# Fitting a nanobody to an abasic site processing protein

How do you grip a surface where positive and negative charges sit side by side? This site on an abasic site processing protein from Pseudomonadota mixes arginines and lysines with aspartates, hydrophobic side chains and stretches of loop. A binder has to shed water to make contact, and any charge it brings may meet a partner or a repulsive neighbor.

Nothing here is measured: all structures and outcomes are computed.

The target: MCNDYRLEVDIASIAEDFEDLQIRLETPEGLPNVPAREDVRITDVAPIVRSSKKGRARGELINRRWSWPGPKGAPVYNFRSEKRNFPSHRCLVLCDGFYEFTDPASPGQKRLDKWLFTMKGRRWFCMAGIWRSYEEGEAFTLLTMDSGPDIAPYHHRQIIPLAPERWADWLDPAVPADDLLAWLPQGSLEVRQVYGKPPAQGRLAL

The starting nanobody: EVQLVESGGGVVQPGGSLRLSCVASRISFSPEFMAWYRQTPGNQRDWLATIFYDGDTFYADSVKGRFTVSRDNAKNTVYLQMNSLRPEDTALYYCRDDNDEYWGQGTLVTVSS

This is the structural model for those sequences.
């Protein structure tokens, strides 16, 4: 399951872009000071946008920990979305890509093949998430579903990238989750191998 | 298919140490994300620690400072060094490949006088 994503796009640039999407961001804890990261991993602090109490089409851009401790201490870094509405505590998780891992195609390679998924035509995007309070603070998790056609060749489950026109609606708990949490159209995601060597012969191709 | 095999369990006195091993067999590559869990009879498995391929780690509060997870990617092996063991640490210890949700069969640790 997705336990690694990329956020290298500057946060100030993202905040400016949200004005074009008719979502006014607030920074109640200041603008998040997060360096560009090739890898955001579970337990890292990363920026999210959650619903603002000041009204519709307003969000709070804040840094929160990815994962909270479950009942037995295991980190809850993804959460299955099927048949759930999430009537509160929705958030958008900022990224410019997310990773999946597959068995090496190349004989003798010691590390898994690593694949970067990005949204076609965008430098950054949002994944659907939820957040909660716990003993030591507040944290978020990524919602998941069965993989659509762009991701299924790599993993049977996926995180949920949201089309930009759905971001404001996702932050609005009055909009049903079932209307919003869906596969993007086939071809909406691009994939690039960022680690691993293809086999010498018989690879799919160019 | 990945097969995870834990070893190194045994009986130790309180305050003692053990080192557990988990070998990812039947593959020539190392899993990206590995974790240790433990289970007492009649309870769900408790998470203890996670280690990433590059050596980054994080721990449950109950074991932080006493347990250390490490890995040898060339040997497809993850270790759990357990120090200052207490009777409450008595459990069946499992490793897990968090990417694909594979589990080992477990190794028993008993801490008693």

Numbering runs sequentially along each chain, with no antibody scheme. At the outset, the binder's CDR1 loop lies along the target's K110 to L112, while CDR2 faces the target's R41 to T43. Each design is made from the current lead and compared with it, beginning with the starting nanobody.

## The edge of CDR2

For the F58R variant, predicted binding grows much stronger. The binder's phenylalanine rests against the target's I42, T43 and P75. Arginine keeps the contact with T43, hydrogen bonds to it and to the I42 backbone, and forms a salt bridge with the target's D44. A long, positive hydrogen bond donor seems to suit this polar patch better than a ring. F58R becomes the current lead.

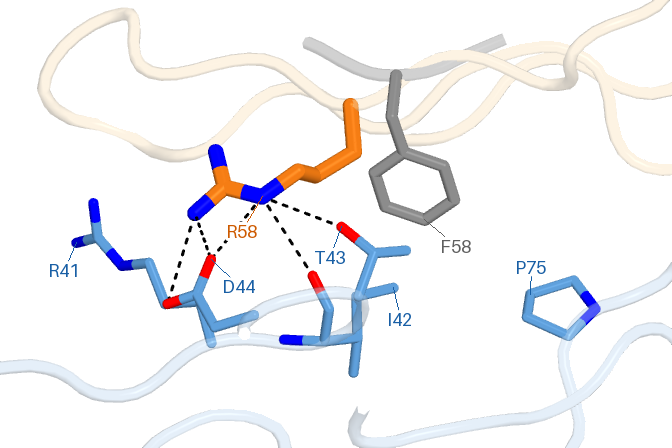
F58R, with the old side chain in gray, the new one in orange, and target residues R41, I42, T43, D44 and P75 in blue. Each close-up shows one of several predicted models, with close polar atoms joined by dashes; some don't hold up in repeat predictions, and the text doesn't count them.

## CDR1 and CDR2 along the basic loops

As for S30R/E32Y, the binder is predicted to bind far worse. In the lead, its S30 makes a backbone-to-backbone hydrogen bond with the target's K110, and its E32 pairs with the target's R111 while touching F101 and L112. The variant has no reliable pose. Both mutations add bulk and make the loop more positive, and this design cannot separate their effects.

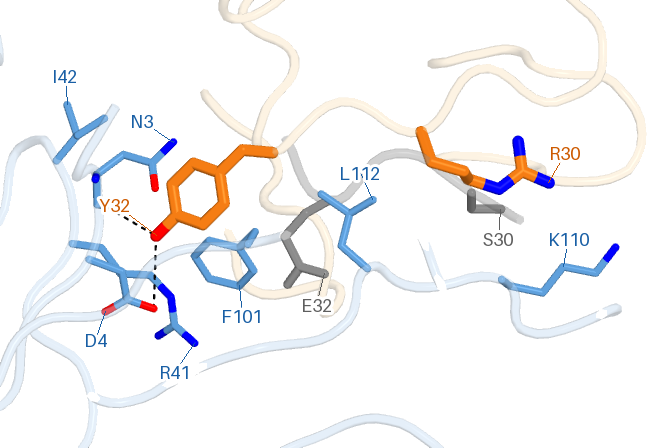
S30R/E32Y near target residues including F101, K110 and L112.

S30N/D56N, compared with the current lead, produces much looser predicted binding. The binder's N30 only grazes the target's K110 and L112, without the backbone bond. Neutral N56 gives up the aspartate's salt bridge to the target's R41 and finds no lasting replacement. Either loss could matter.

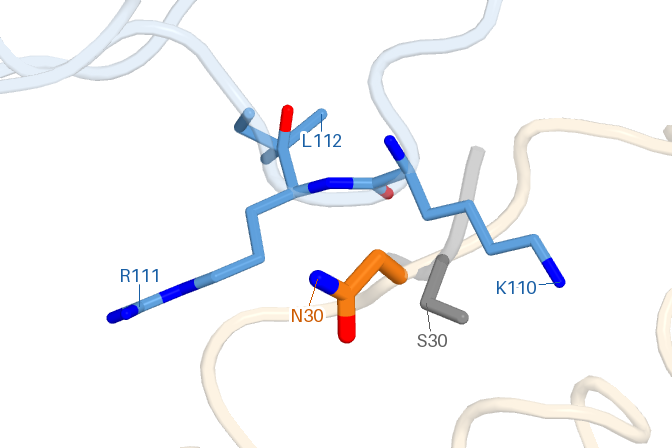
S30N beside the target's K110, R111 and L112.

Next is S28G, and predicted affinity worsens. The binder's S28 has a backbone hydrogen bond with the target's K110, whereas glycine hardly reaches that residue. Glycine's flexibility may loosen the loop. Contacts change farther away too, with the binder's R58 losing its bond to the target's I42 backbone.

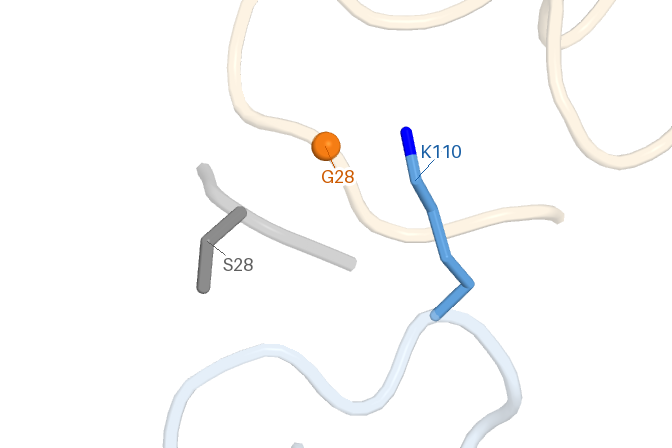
S28G beside the target's K110.

Modeling suggests that with F52I/D54G the binder loses much of its affinity. Both original residues engage the target's R41, F52 by packing and D54 through a salt bridge. An aromatic ring and a carboxylate are natural partners for arginine, and removing them together leaves no dependable pose.

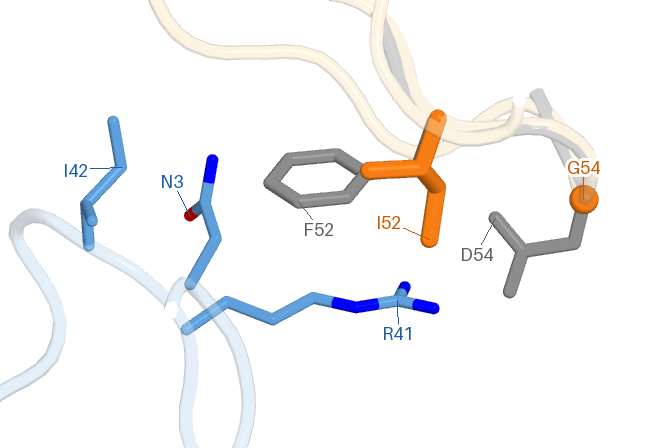
F52I/D54G, laid onto the earlier design's pose, with the target's N3, R41 and I42.

For the Y53R/R58Q variant, predicted binding strength falls sharply. The binder's Y53 lies against the target's K110 and R111, so arginine here would bring like charges together. Glutamine at 58 cannot keep the salt bridge to the target's D44. Both are plausible causes, but the variant's placement is too uncertain to tell.

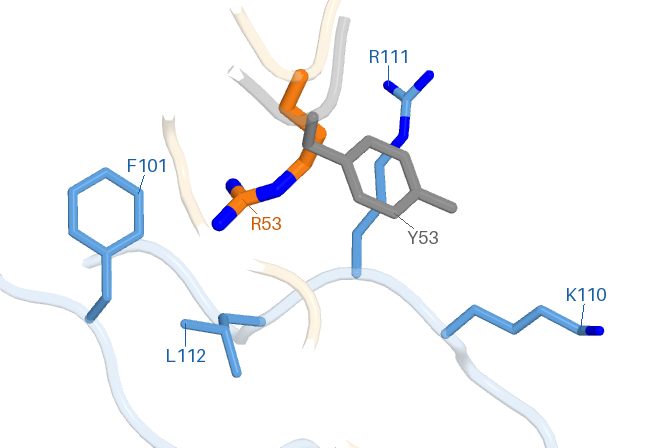
Y53R near the target's F101, K110, R111 and L112.

As for F29N/R58D, the binder again ends up far worse in the predictions. Its F29 sits among the target's D103, P104, K110 and L112, a surface that a small amide would cover poorly. Aspartate at 58 would face the target's D44 with the same charge. No convincing pose emerges.

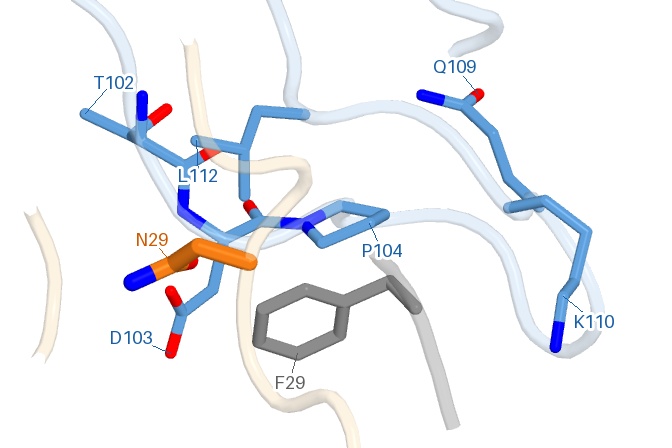
F29N, laid onto the earlier design's pose, with target residues including D103, P104, K110 and L112.

E32Y on its own produces much looser predicted binding than the current lead. Tyrosine removes the binder's charge pairing with the target's R111 and may crowd F101 and L112 there. The pose is again unresolved, so this mutation could account for the S30R/E32Y result without any help from position 30.

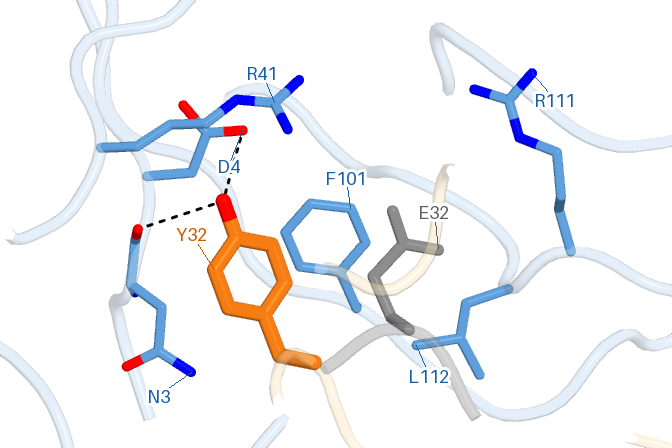
E32Y near target residues including F101, R111 and L112.

## CDR3 together with the other loops

Next is S28G/N99D, and predicted affinity drops. Glycine again gives up the backbone bond with the target's K110. In CDR3, N99 has a backbone hydrogen bond with the target's H155, while D99 makes no stable contact. Since S28G alone brings a similar decline, there is little to pin on N99D.

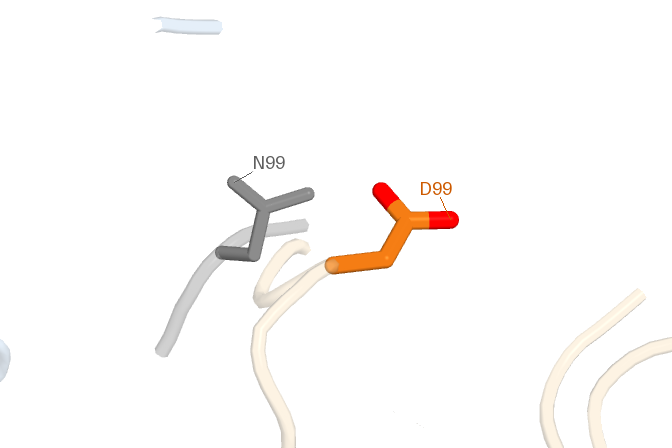
N99D, with the old binder laid onto the new pose and no target residue close enough to draw.

Modeling suggests that with Y53D/D98S the binder gains affinity. Where tyrosine leans on the target's K110 and R111, D53 forms salt bridges with R41 and R111, makes a backbone hydrogen bond with R111 and packs against F101. Binder position 98 only brushes the target's Y77, before and after.

The pose shifts as well. The binder's E32 trades its R111 salt bridge for a hydrogen bond to the target's N3, and the binder's F33 leaves F101 for I42 and Y77. An acid among basic residues is the likeliest explanation for the gain, though the mutations are not separated. Both join the current lead.

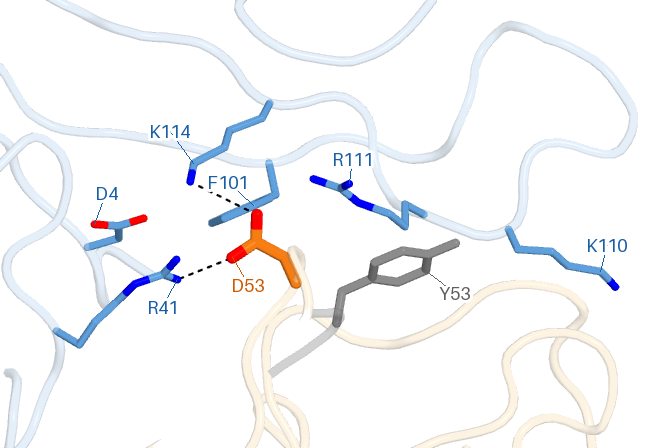
Y53D with the target's D4, R41, F101, K110, R111 and K114.

For the F29Y/N99E variant, predicted binding strength grows. Tyrosine keeps the ring's packing on the target's D103, P104 and L112, also touches K110, and adds a hydrogen bond to D103. Its hydroxyl offers what phenylalanine cannot, a donor for that carboxylate. Binder position 99 has no steady contact in this pose with either residue, so the contacts point to Y29 without proving it responsible. Both mutations are carried forward.

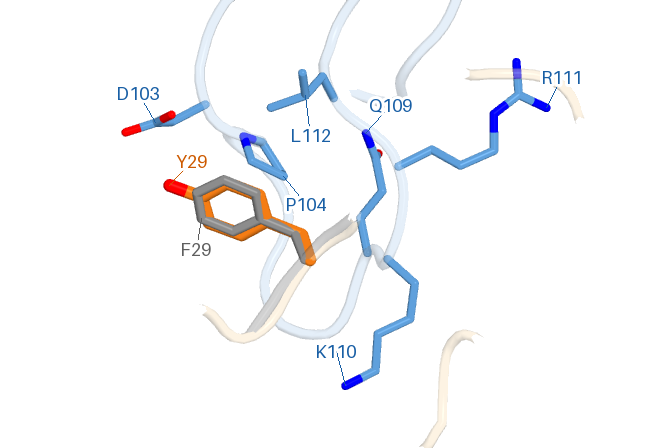
F29Y with target residues including D103, P104, K110 and L112.

## Around positions 30, 53 and 54

As for S30R, the binder ends up with weaker predicted binding. Arginine makes contacts of its own, lying against the target's P104 and L112 and hydrogen bonding to the backbone of Q109 and K110. Meanwhile the binder's Y29 loses its hold on D103 and P104. The long side chain appears to displace a more useful neighbor.

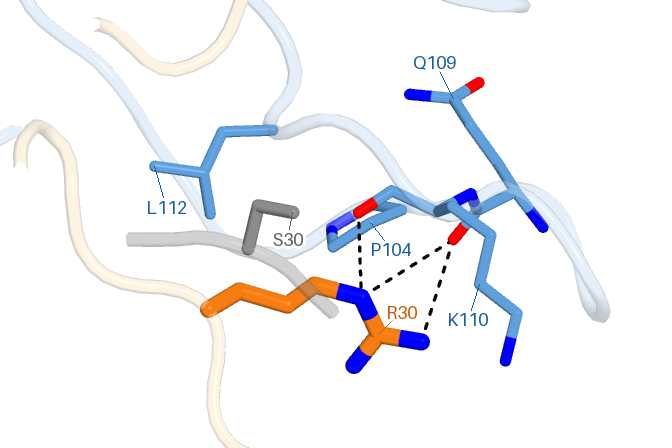
S30R with the target's P104, Q109, K110 and L112.

D53I/R58I, compared with the current lead, produces far looser predicted binding. By now the binder's D53 pairs with the target's R41, R111 and K114, despite the nearby acidic D4. The binder's R58 still pairs with D44 and lies against the like-charged R41. Isoleucines remove those repulsions but also the salt bridges, and no reliable pose remains. The attractions seem to matter more.

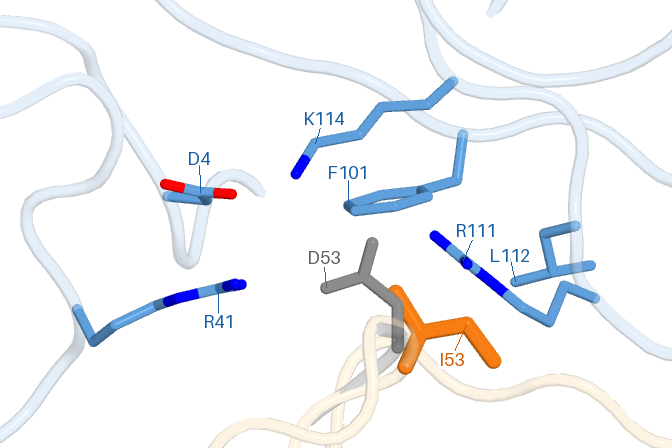
D53I, laid onto the earlier design's pose, with target residues including D4, R41, R111 and K114.

Next is S30R/S98D, and predicted affinity worsens greatly. R30 again settles on the target's P104 and L112 as the binder's Y29 loses D103 and P104, but its bonds to the target backbone are absent. The drop exceeds that of S30R alone, hinting that serine is preferable at 98. That position still only skims the target's Y77, so its contacts do not explain why.

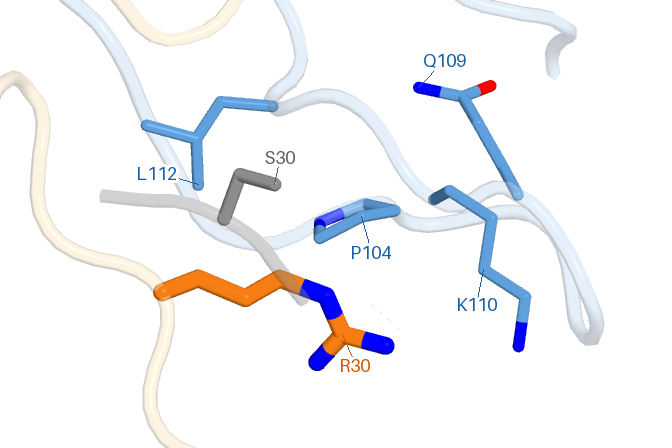
S30R with the target's P104, Q109, K110 and L112.

Modeling suggests that with D54S the binder loses much of its affinity. Serine removes an uncomfortable approach to the target's D39, along with the salt bridge to R41, and the binder no longer finds a clear pose. This single mutation argues that the charge at 54 is well worth its acidic neighbor.

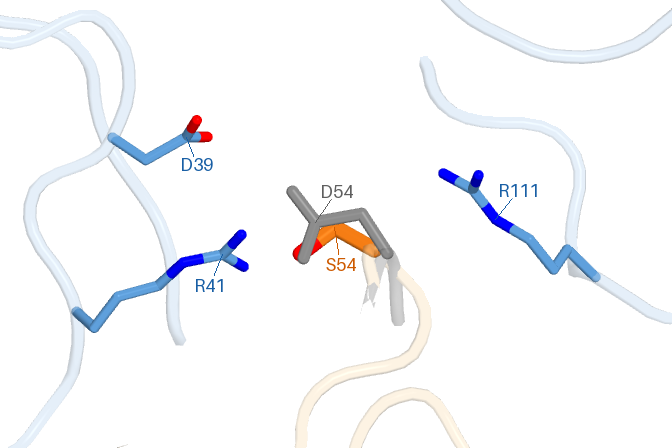
D54S, laid onto the earlier design's pose, with the target's D39, R41 and R111.

For the S30R/F52M variant, predicted binding strength shrinks drastically. S30R disturbs the position bonded to the target's K110, and flexible methionine replaces the ring that rests on the target's R41 and I42. S30R alone still yields a pose and this pair does not, which suggests that the flat ring at 52 helps seat CDR2.

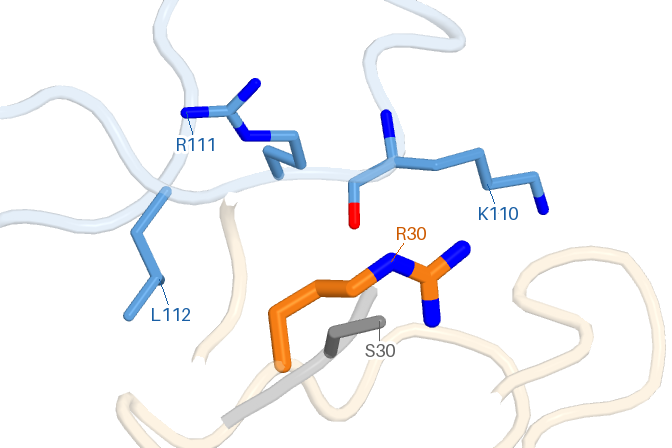
S30R, laid onto the earlier design's pose, with the target's K110, R111 and L112.

As for S30R/D53I, the binder is expected to bind far worse. Alongside the change at the K110 contact, isoleucine puts a hydrocarbon where the target's R41, R111 and K114 had a countercharge. The pose becomes uncertain even with the binder's R58 intact, supporting a role for the acid at 53.

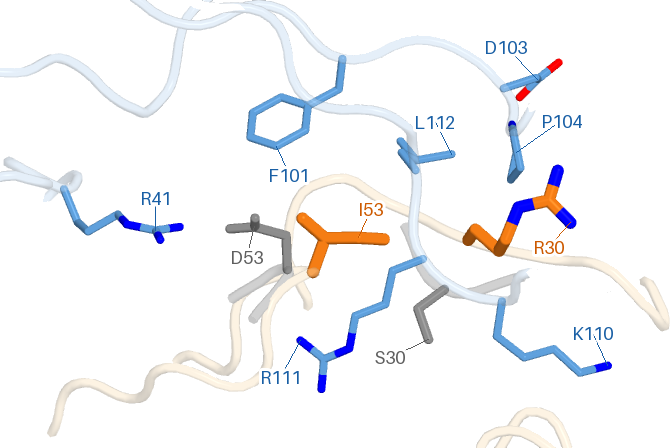
S30R/D53I with target residues including R41, F101, K110 and R111.

## Positions 31 and 56

P31N/D56Q, compared with the current lead, produces much looser predicted binding. The binder's P31 and D56 make only glancing contact, with the target's L112 and R41 respectively. Q56 gains a hydrogen bond to the target's D39, but N31 has no steady partner. The binder's Y29 also moves from D103 to Q109, and its S30 loses the backbone bond to K110. Proline's rigidity may be what holds CDR1 in shape, although neither mutation is tried alone.

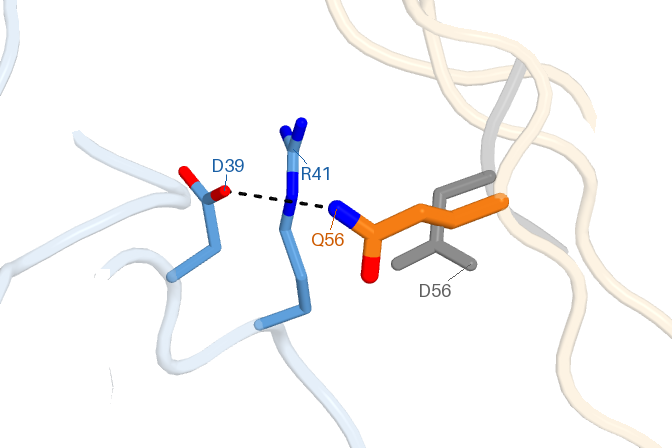
D56Q with the target's D39 and R41.

## What this target wants

The best design overall is F29Y/Y53D/F58R/D98S/N99E, with a confidently modeled interface and far better predicted binding than the start.

Its sequence: EVQLVESGGGVVQPGGSLRLSCVASRISYSPEFMAWYRQTPGNQRDWLATIFDDGDTRYADSVKGRFTVSRDNAKNTVYLQMNSLRPEDTALYYCRDSEDEYWGQGTLVTVSS

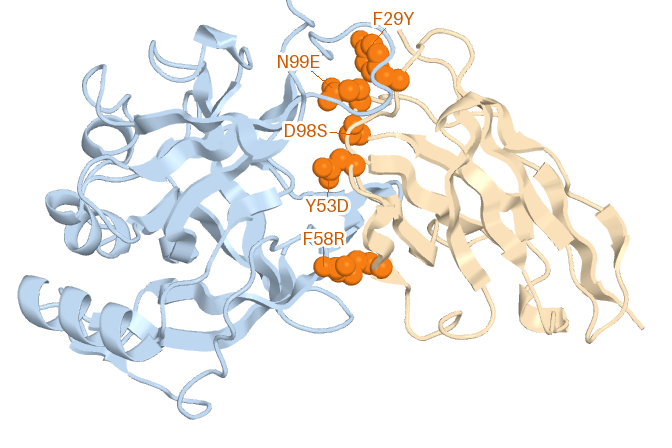
The whole final complex, with the target in pale blue, the binder in pale orange and side chains that differ from the start as orange spheres.

In CDR2, the predictions favor charges matched to their local partners. That means aspartate at binder position 53 for the target's R41, R111 and K114, aspartate at 54 for R41, and arginine at 58 for D44. Phenylalanine at 52 supplies a flat surface against the target's R41 and I42.

In CDR1, they favor a ring at 29, apparently best as a tyrosine that can bond to the target's D103. Serines at 28 and 30 maintain backbone bonds with the target's K110, proline at 31 probably steadies them, and glutamate at 32 fits by the target's N3, F101 and L112. The evidence for the CDR3 residues S98 and E99 is only indirect.

The predictions discourage glycine at 28, larger side chains at 30, tyrosine at 32, and stripping the charges from 53, 54 or 58. They also give little reason to chase a new contact if it dislodges a well-placed neighbor.